Client: The target is the acyl-coenzyme A thioesterase THEM4 from Carboxydothermus, possibly just one domain of it, and the binder is a nanobody, numbered sequentially along its chain.

Target: MNEEEKSPNYCFACGKDNPYGLKLEFSYINDEAVAEFTARPEHQGYNGVMHGGLIATLLDEAMAQWLSFNGVRAVTAEMSIKFKKPVPIGVPLTVKGKMIYKKRKIYEMEGYVFGPEEQILAFAVAKFWQTEGEK

Starting design: QVQLVESGGGLVQPGGSLRLSCAASGFTFDNYRMYWVRQAPGKGPEWLSHMNPDFNIKKYTDSVKGRFTISRDNAKNTLYLQMNSLKPDDTAVYYCVAQLVARPDRVYWGQGTQVTVSS

Here is the predicted structure of the unmutated complex.
């Protein structure tokens, strides 16, 4: 099992073949899943800011990508999000996911959307349930 | 420029309580994960607890869970550690540590405050 099984070609978040997708590309750096992203006008909610549901998609994918890089198959069971500052259209963002801790088959994860000056624009914590794979 | 100044240490009898504070300046406190780390005589540093800037997320090492409580006041740029039911094994220098969430290799340490638990 590898990261390719968690990133299907038509996935809205990371799928290369989805014509409407975000096409996020994550790297694994210093125990974090990291992607760069700049929202386009079609990702807008109100007044030139990114739609909250798409911000949630960035956060969920970042946390899932960490699990994929670490050989863990899991599904999102719950997620809590704080929208701290508007996420503007056209501004370079950094999106990161990492593990907080593991207990049995539950992974508690955190995700962040950072602006260009390293400020936290949005933050999530989530529980992922391991389905199979590692162990 | 970046400063972390711990206070509130001292001498206390077993079973007693202390509250440590860490005053932070020179950085945007809300962007940092905050830690308490202690170092007992003749031992290496021991991570005790940390707190994320958001969601009131707190984690503790097993040796202090249930006895120590971490908290932060982002408006006052201050981190706290409430220590209850203190034991002689808690004797150590206690350090406040700040880690930038966006760049985890950027870490700052305070100078520490001594806690001594003795009869």
């Amino acid at each position: 099992m590898n990261e390719e099984e968690k990133s299907p070609n038509y996935c809205f978040a990371c799928g290369k073949d989805n014509p409407y997708g975000l096409k996020l590309e994550f790297s694994y750096i210093n125990d974090e899943a990291v992607a760069e992203f700049t929202a386009r006008p079609e990702h807008q909610g109100y007044n030139g800011v990114m739609h909250g549901g798409l911000i949630a998609t960035l956060l969920d994918e970042a946390m899932a990508q960490w699990l994929s890089f670490n050989g863990v198959r899991a599904v999102t069971a719950e997620m809590s999000i704080k929208f701290k500052k508007p996420v503007p259209i056209g501004v370079p963002l950094t999106v990161k996911g990492k593990m907080i801790y593991k207990k049995r088959k539950i992974y508690e994860m955190e995700g962040y959307v950072f602006g260009p000056e390293e400020q936290i624009l949005a933050f999530a914590v989530a529980k992922f349930w391991q389905t199979e794979g590692e162990k | 420029q970046v400063q972390l100044v711990e206070s509130g240490g001292g001498l206390v009898q077993p079973g007693g309580s202390l509250r440590l504070s860490c005053a932070a300046s020179g950085f945007t406190f809300d962007n940092y994960r905050m830690y308490w780390v202690r170092q007992a005589p003749g031992k290496g540093p021991e991570w005790l607890s940390h707190m994320n800037p958001d969601f009131n997320i707190k984690k503790y090492t097993d040796s202090v869970k249930g006895r120590f409580t971490i908290s932060r006041d982002n408006a006052k740029n201050t981190l706290y550690l409430q220590m209850n039911s203190l034991k002689p094994d808690d004797t150590a220098v206690y350090y406040c540590v700040a880690q930038l969430v966006a760049r985890p290799d950027r870490v700052y340490w305070g100078q520490g405050t001594q806690v001594t638990v003795s009869s």

How does it sit?

Consultant: Every structure and outcome here is a computed prediction, not a measurement. The nanobody lies across the target's strands and neighbouring loops. In CDR1, R33 pairs with target E110 and hydrogen-bonds to Y112, near the like charge of K98. In CDR2, F55 rests on target S80, I81, K82, F123, A124 and V125, while D54 pairs with K84. In CDR3, V101 meets target Y112, F114 and I120, and both R103 and R106 form salt bridges with E118. This design is our first reference.

Client: What does P53H + R103T do?

Consultant: It scores below the reference. In CDR2, proline only grazes target I120, whereas histidine lies against K84, I120 and F123. In CDR3, threonine trades arginine's salt bridge and packing with target E118 for a hydrogen bond. Losing the charge pair may outweigh the added packing, but either replacement could be responsible.

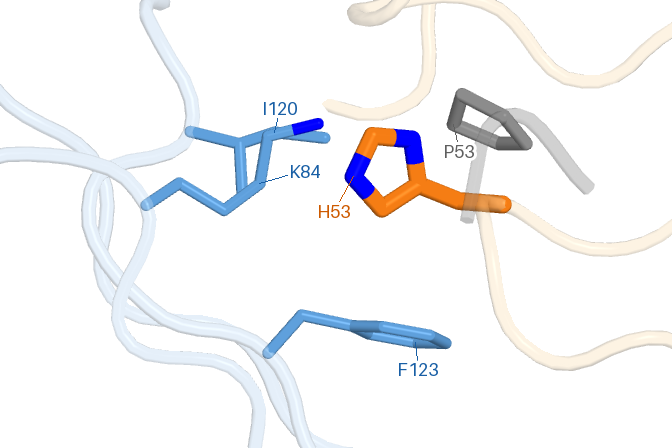
P53H beside target K84, I120 and F123, with the old side chain gray, the new one orange and target residues blue. Each close-up shows one of several predicted models, with close polar atoms joined by dashes; some don't hold up in repeat predictions, and the text doesn't count them.

Client: And N31D, in CDR1?

Consultant: Predicted binding is stronger, so this becomes the reference. Asparagine merely brushes the target's loop at E118, Q119 and I120. Aspartate settles against Q119 and hydrogen-bonds to the I120 backbone. A carboxylate is a good acceptor for a backbone NH, which plausibly explains the gain.

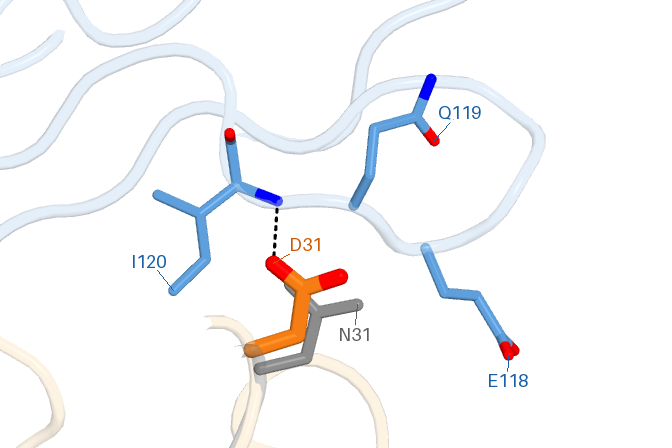
N31D with target E118, Q119 and I120.

Client: How does N52P + D54E + V101M fare?

Consultant: The predicted effect is positive, and all three carry forward. Proline gives up a hydrogen bond to target E110 and lies on F123. Glutamate keeps the salt bridge to target K84, though not the one aspartate has by now with K82. Methionine retains valine's contacts and also reaches target F123, as does binder P53, while binder K59 pairs with target E108. Burying that aromatic ring may be the benefit, but no single replacement can take the credit.

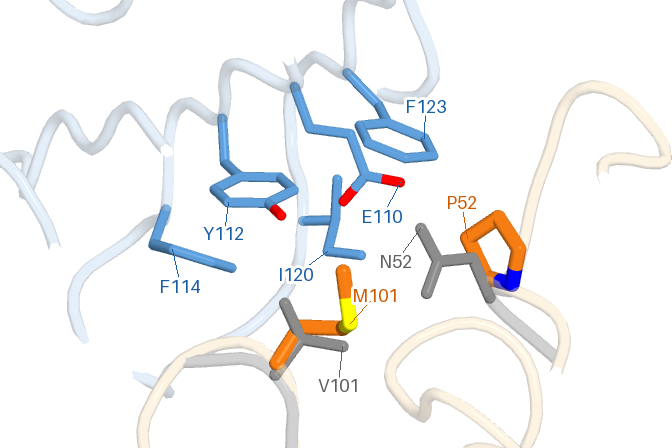
V101M and N52P among target E110, Y112, F114, I120 and F123.

Client: What about E54W + R106K?

Consultant: That variant scores far below the reference. Tryptophan touches target K82, K84 and F123 as glutamate does, but cannot form the K84 salt bridge, which passes to binder D30 and D31. Lysine fails to hold arginine's link to target E118, and binder P53 and M101 leave F123. The cost could come from either the altered charge pairs or the lost packing.

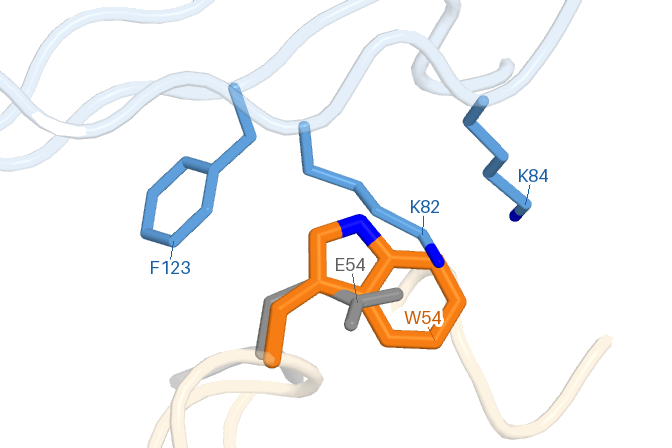
E54W with target K82, K84 and F123.

Client: What happens with A102F, in CDR3?

Consultant: Predicted binding is much weaker. Alanine sits against target F114 and E118, with its backbone hydrogen-bonded to K96. With phenylalanine, the nanobody has no reliable placement, so there are no new contacts to explain the drop.

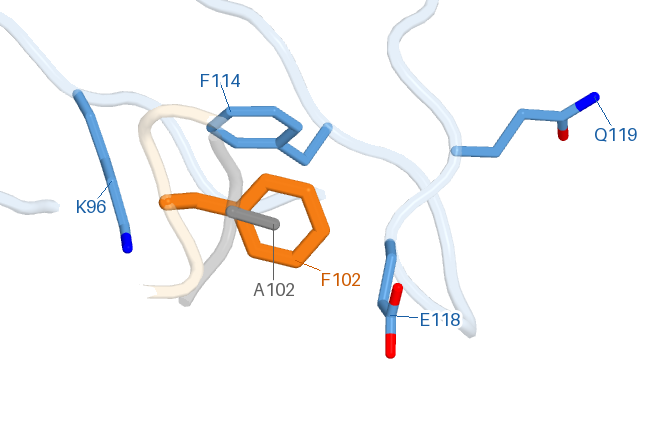
A102F near target K96, F114, E118 and Q119.

Client: And L100N, in the same loop?

Consultant: It scores about level, and the reference stays. Leucine and asparagine both just skim target E118, so the polarity change has little to act on directly. Elsewhere, binder D31 swaps its backbone hydrogen bond for packing on target I120 and a salt bridge with K84, while binder M101 leaves target F123.

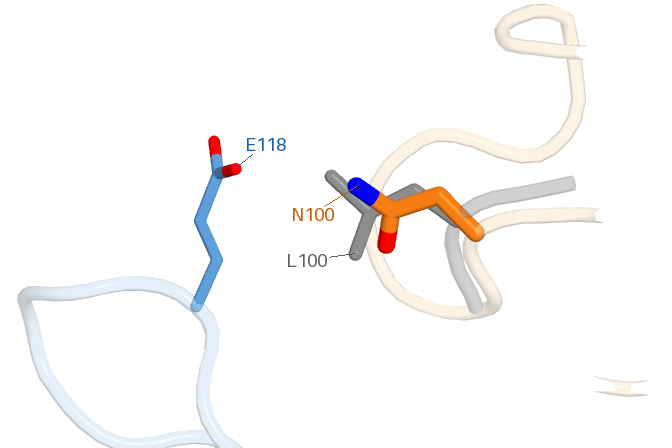
L100N beside target E118.

Client: What comes of D31Y + F55L + R106I?

Consultant: The predicted effect is strongly negative. Tyrosine leans on target E118 and Q119 but loses aspartate's hydrogen bond to the I120 backbone. Leucine keeps no steady hold on the strand surface that phenylalanine covers, and isoleucine cannot pair with target E118. Each CDR loses a contact, so the blame cannot be apportioned.

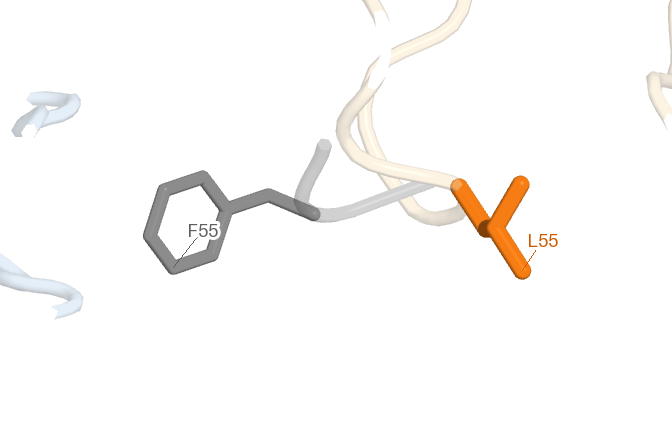
F55L, with the old binder laid onto the new pose and no target residue near enough to draw.

Client: How about A102H?

Consultant: Predicted binding is far weaker. Histidine puts a polar ring where alanine meets target F114 and E118 and bonds to K96. The model finds no convincing pose, which leaves the cause open.

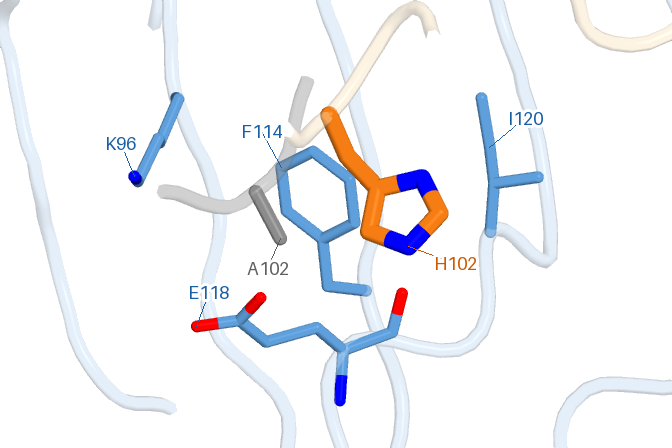
A102H near target K96, F114, E118 and I120.

Client: And M101V + A102W + R103K?

Consultant: This scores well below the reference, and the nanobody docks differently. Tryptophan takes over methionine's patch on target Y112, F114, I120 and F123, while valine lies against E110 and F123. The backbone bond to target K96 disappears, and lysine does not maintain arginine's salt bridge with E118. Covering the same hydrophobic patch is apparently not enough in this arrangement.

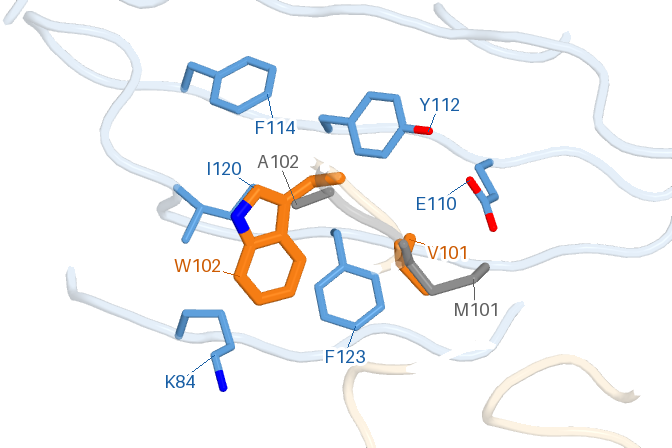
A102W and M101V near target Y112, F114, I120 and F123, with the old binder laid onto the new pose.

Client: What does E54D + M101P give?

Consultant: A large negative predicted effect. The shorter aspartate loses the salt bridge with target K84 and makes a backbone hydrogen bond with K82. Proline keeps target Y112 and F114 but lacks methionine's contacts with I120 and F123, and binder P52 also slips off F123. Reduced reach at both positions may matter, as may proline's constraint on the CDR3 backbone.

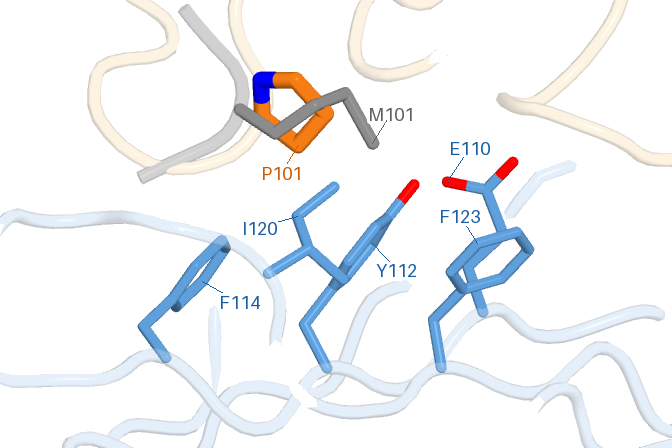
M101P with target E110, Y112, F114, I120 and F123.

Client: What if L100N + A102F come together?

Consultant: The pair scores above the reference and replaces it. Phenylalanine preserves alanine's contacts with target F114 and E118 and the backbone bond to K96, and extends to T94. N100 has no steady target contact. Binder D30 and D31 both pair with target K84, although D31 loses its hydrogen bond to the I120 backbone.

Neither replacement helps alone, so the gain belongs to the combination. Perhaps asparagine lets CDR3 take a shape that seats the ring, but the contacts do not show how.

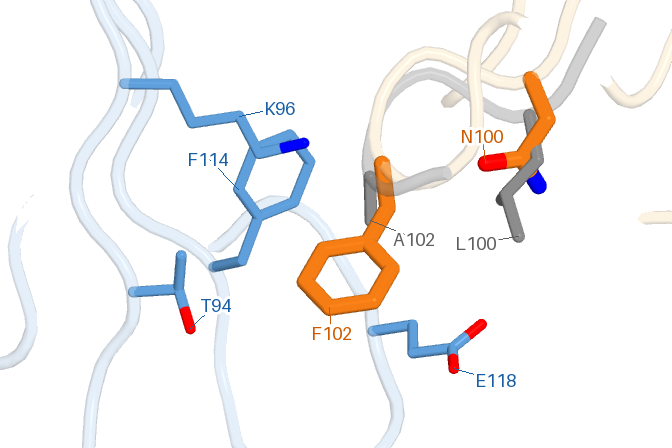
A102F and L100N with target T94, K96, F114 and E118.

Client: From there, what about P52F + M101V?

Consultant: Predicted binding is much weaker. Phenylalanine adds target I100 and E110 to proline's contact with F123. Valine touches target Y112 and F114, as methionine now does, plus I120. However, binder D31 loses its salt bridge with target K84, and binder R33 comes near the positive K98. The extra packing may come at the price of a poorer fit for CDR1.

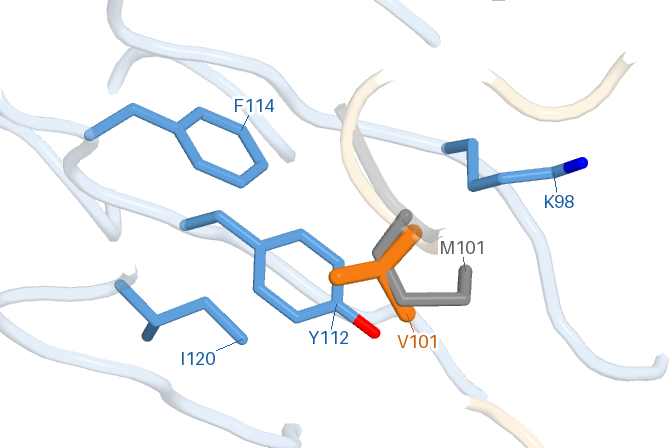
M101V with target K98, Y112, F114 and I120.

Client: And F102Y?

Consultant: The predicted effect is neutral, so F102 stays. Tyrosine makes the same contacts with target T94, F114 and E118 and keeps the backbone bond to K96. The shared ring seems to do the work, with the hydroxyl simply tolerated.

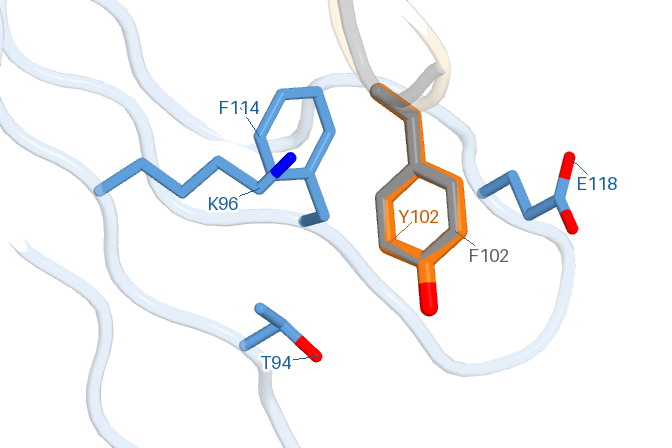
F102Y with target T94, K96, F114 and E118.

Client: How does D31N + F55L compare?

Consultant: It scores far below the reference. Neutral asparagine gives up the salt bridge to target K84 and only brushes E118 and I120, and binder D30 loses K84 too. Leucine again fails to hold the surface around target S80, F123 and V125. That suggests a flat ring suits this patch better than a branched chain, although F55L never appears alone.

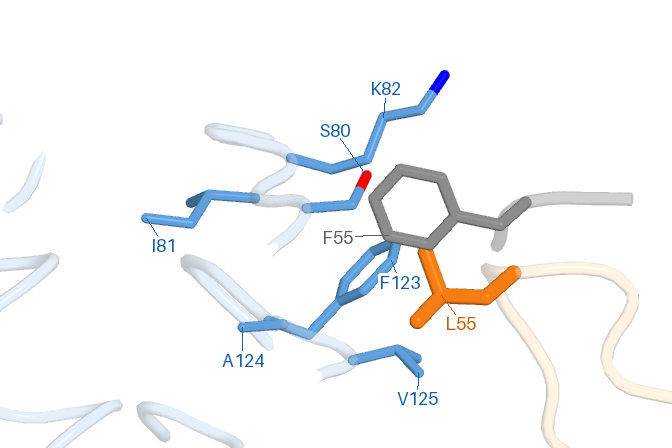
F55L with target S80, I81, K82, F123, A124 and V125.

Client: What does M101W do?

Consultant: Its predicted effect is sharply negative. Methionine lies against target Y112 and F114, whereas the tryptophan variant has no dependable pose. A rigid double ring may be too bulky for a space that a flexible chain can fit.

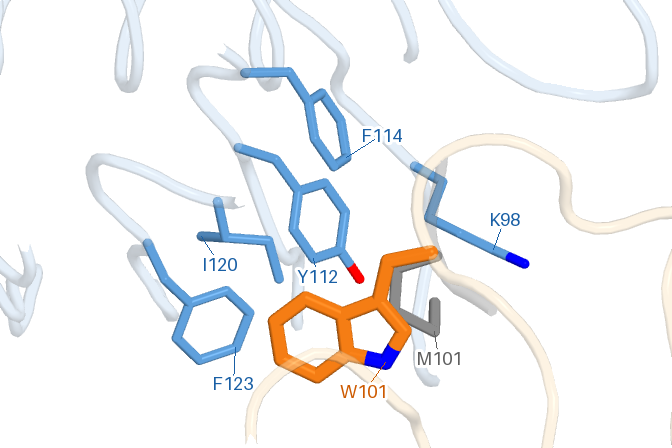
M101W near target K98, Y112, F114, I120 and F123.

Client: And P52I + F102S?

Consultant: Predicted binding is far weaker. Isoleucine replaces the rigid proline resting on target F123, and serine removes the ring covering T94, F114 and E118. Either could unsettle the interface, but with no trustworthy pose the two cannot be separated.

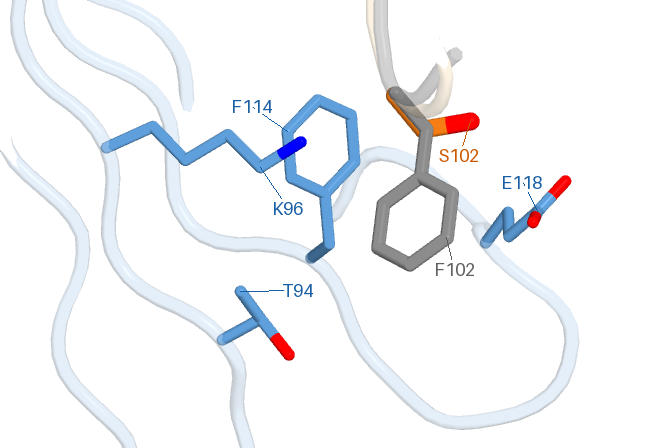
F102S near target T94, K96, F114 and E118.

Client: What about F55S?

Consultant: It scores far below the reference, with no well-defined docking. Phenylalanine spans target S80, I81, K82, F123 and V125, a surface that small, polar serine is unlikely to cover. As a lone replacement, this is the clearest sign that F55 anchors the binder.

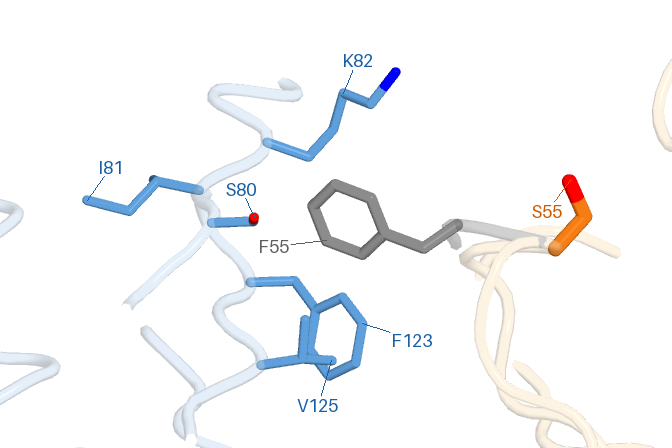
F55S laid onto the earlier design's pose, with target S80, I81, K82, F123 and V125.

Client: And F55G + F102W + R103K?

Consultant: The predicted effect is strongly negative, and the binder's placement is uncertain. Glycine removes the ring from the target's strands, tryptophan enlarges the one beside target F114, and lysine replaces the arginine paired with E118. Given F55S, losing the first ring could suffice, so this says little about the other two.

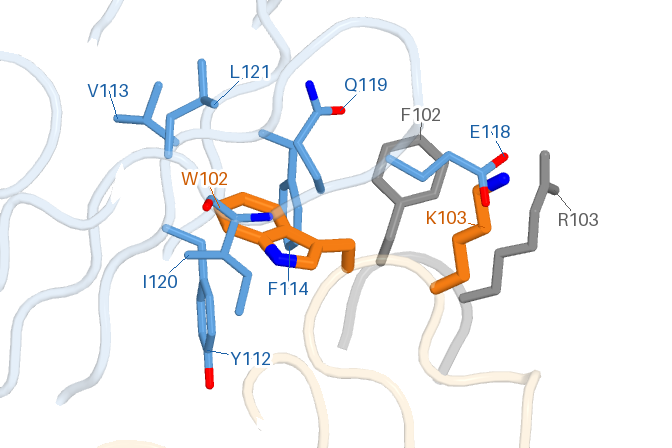
F102W and R103K laid onto the earlier design's pose, near target Y112, F114, E118 and I120.

Client: Which design comes out best overall?

Consultant: The one carrying N31D + N52P + D54E + L100N + V101M + A102F. Its predicted binding is far stronger than the starting design's, and its interface is confidently modelled.

Final design: QVQLVESGGGLVQPGGSLRLSCAASGFTFDDYRMYWVRQAPGKGPEWLSHMPPEFNIKKYTDSVKGRFTISRDNAKNTLYLQMNSLKPDDTAVYYCVAQNMFRPDRVYWGQGTQVTVSS

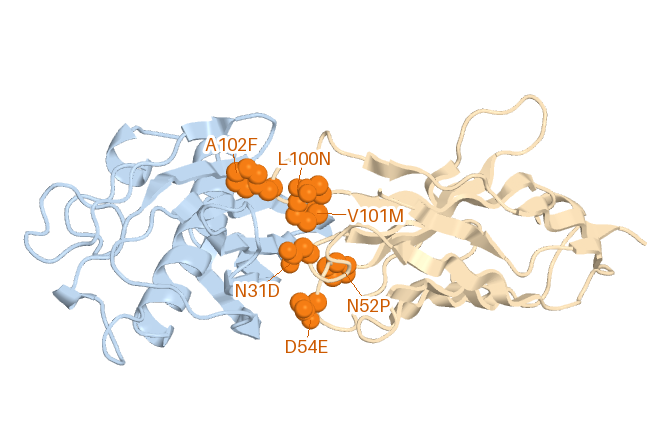
The whole final complex, with the target pale blue, the binder pale orange and side chains that differ from the start as orange spheres.

Client: So what does this target want from a binder?

Consultant: The predictions favor two areas of packing, edged by charge pairs. In CDR2, keep the aromatic F55 across the target's strands, with P52 and P53 on target F123. In CDR3, they favor flexible M101 against target Y112 and F114, and phenylalanine or tyrosine at 102 over T94 and F114, with its backbone bonded to K96. That ring is favorable only in the company of N100.

Around these, the predictions favor acidic binder residues D30, D31 and E54 toward target K84, and basic R33, K59 and R103 toward target E110, E108 and E118 respectively, though most of these pairs are not tested singly.

Avoid serine at binder position 55, tryptophan at 101, and phenylalanine or histidine at 102 while L100 remains. Be wary of leucine at 55, and of trading salt bridges for extra bulk. Judge neighbouring CDR3 replacements together, since their separate predicted effects can mislead.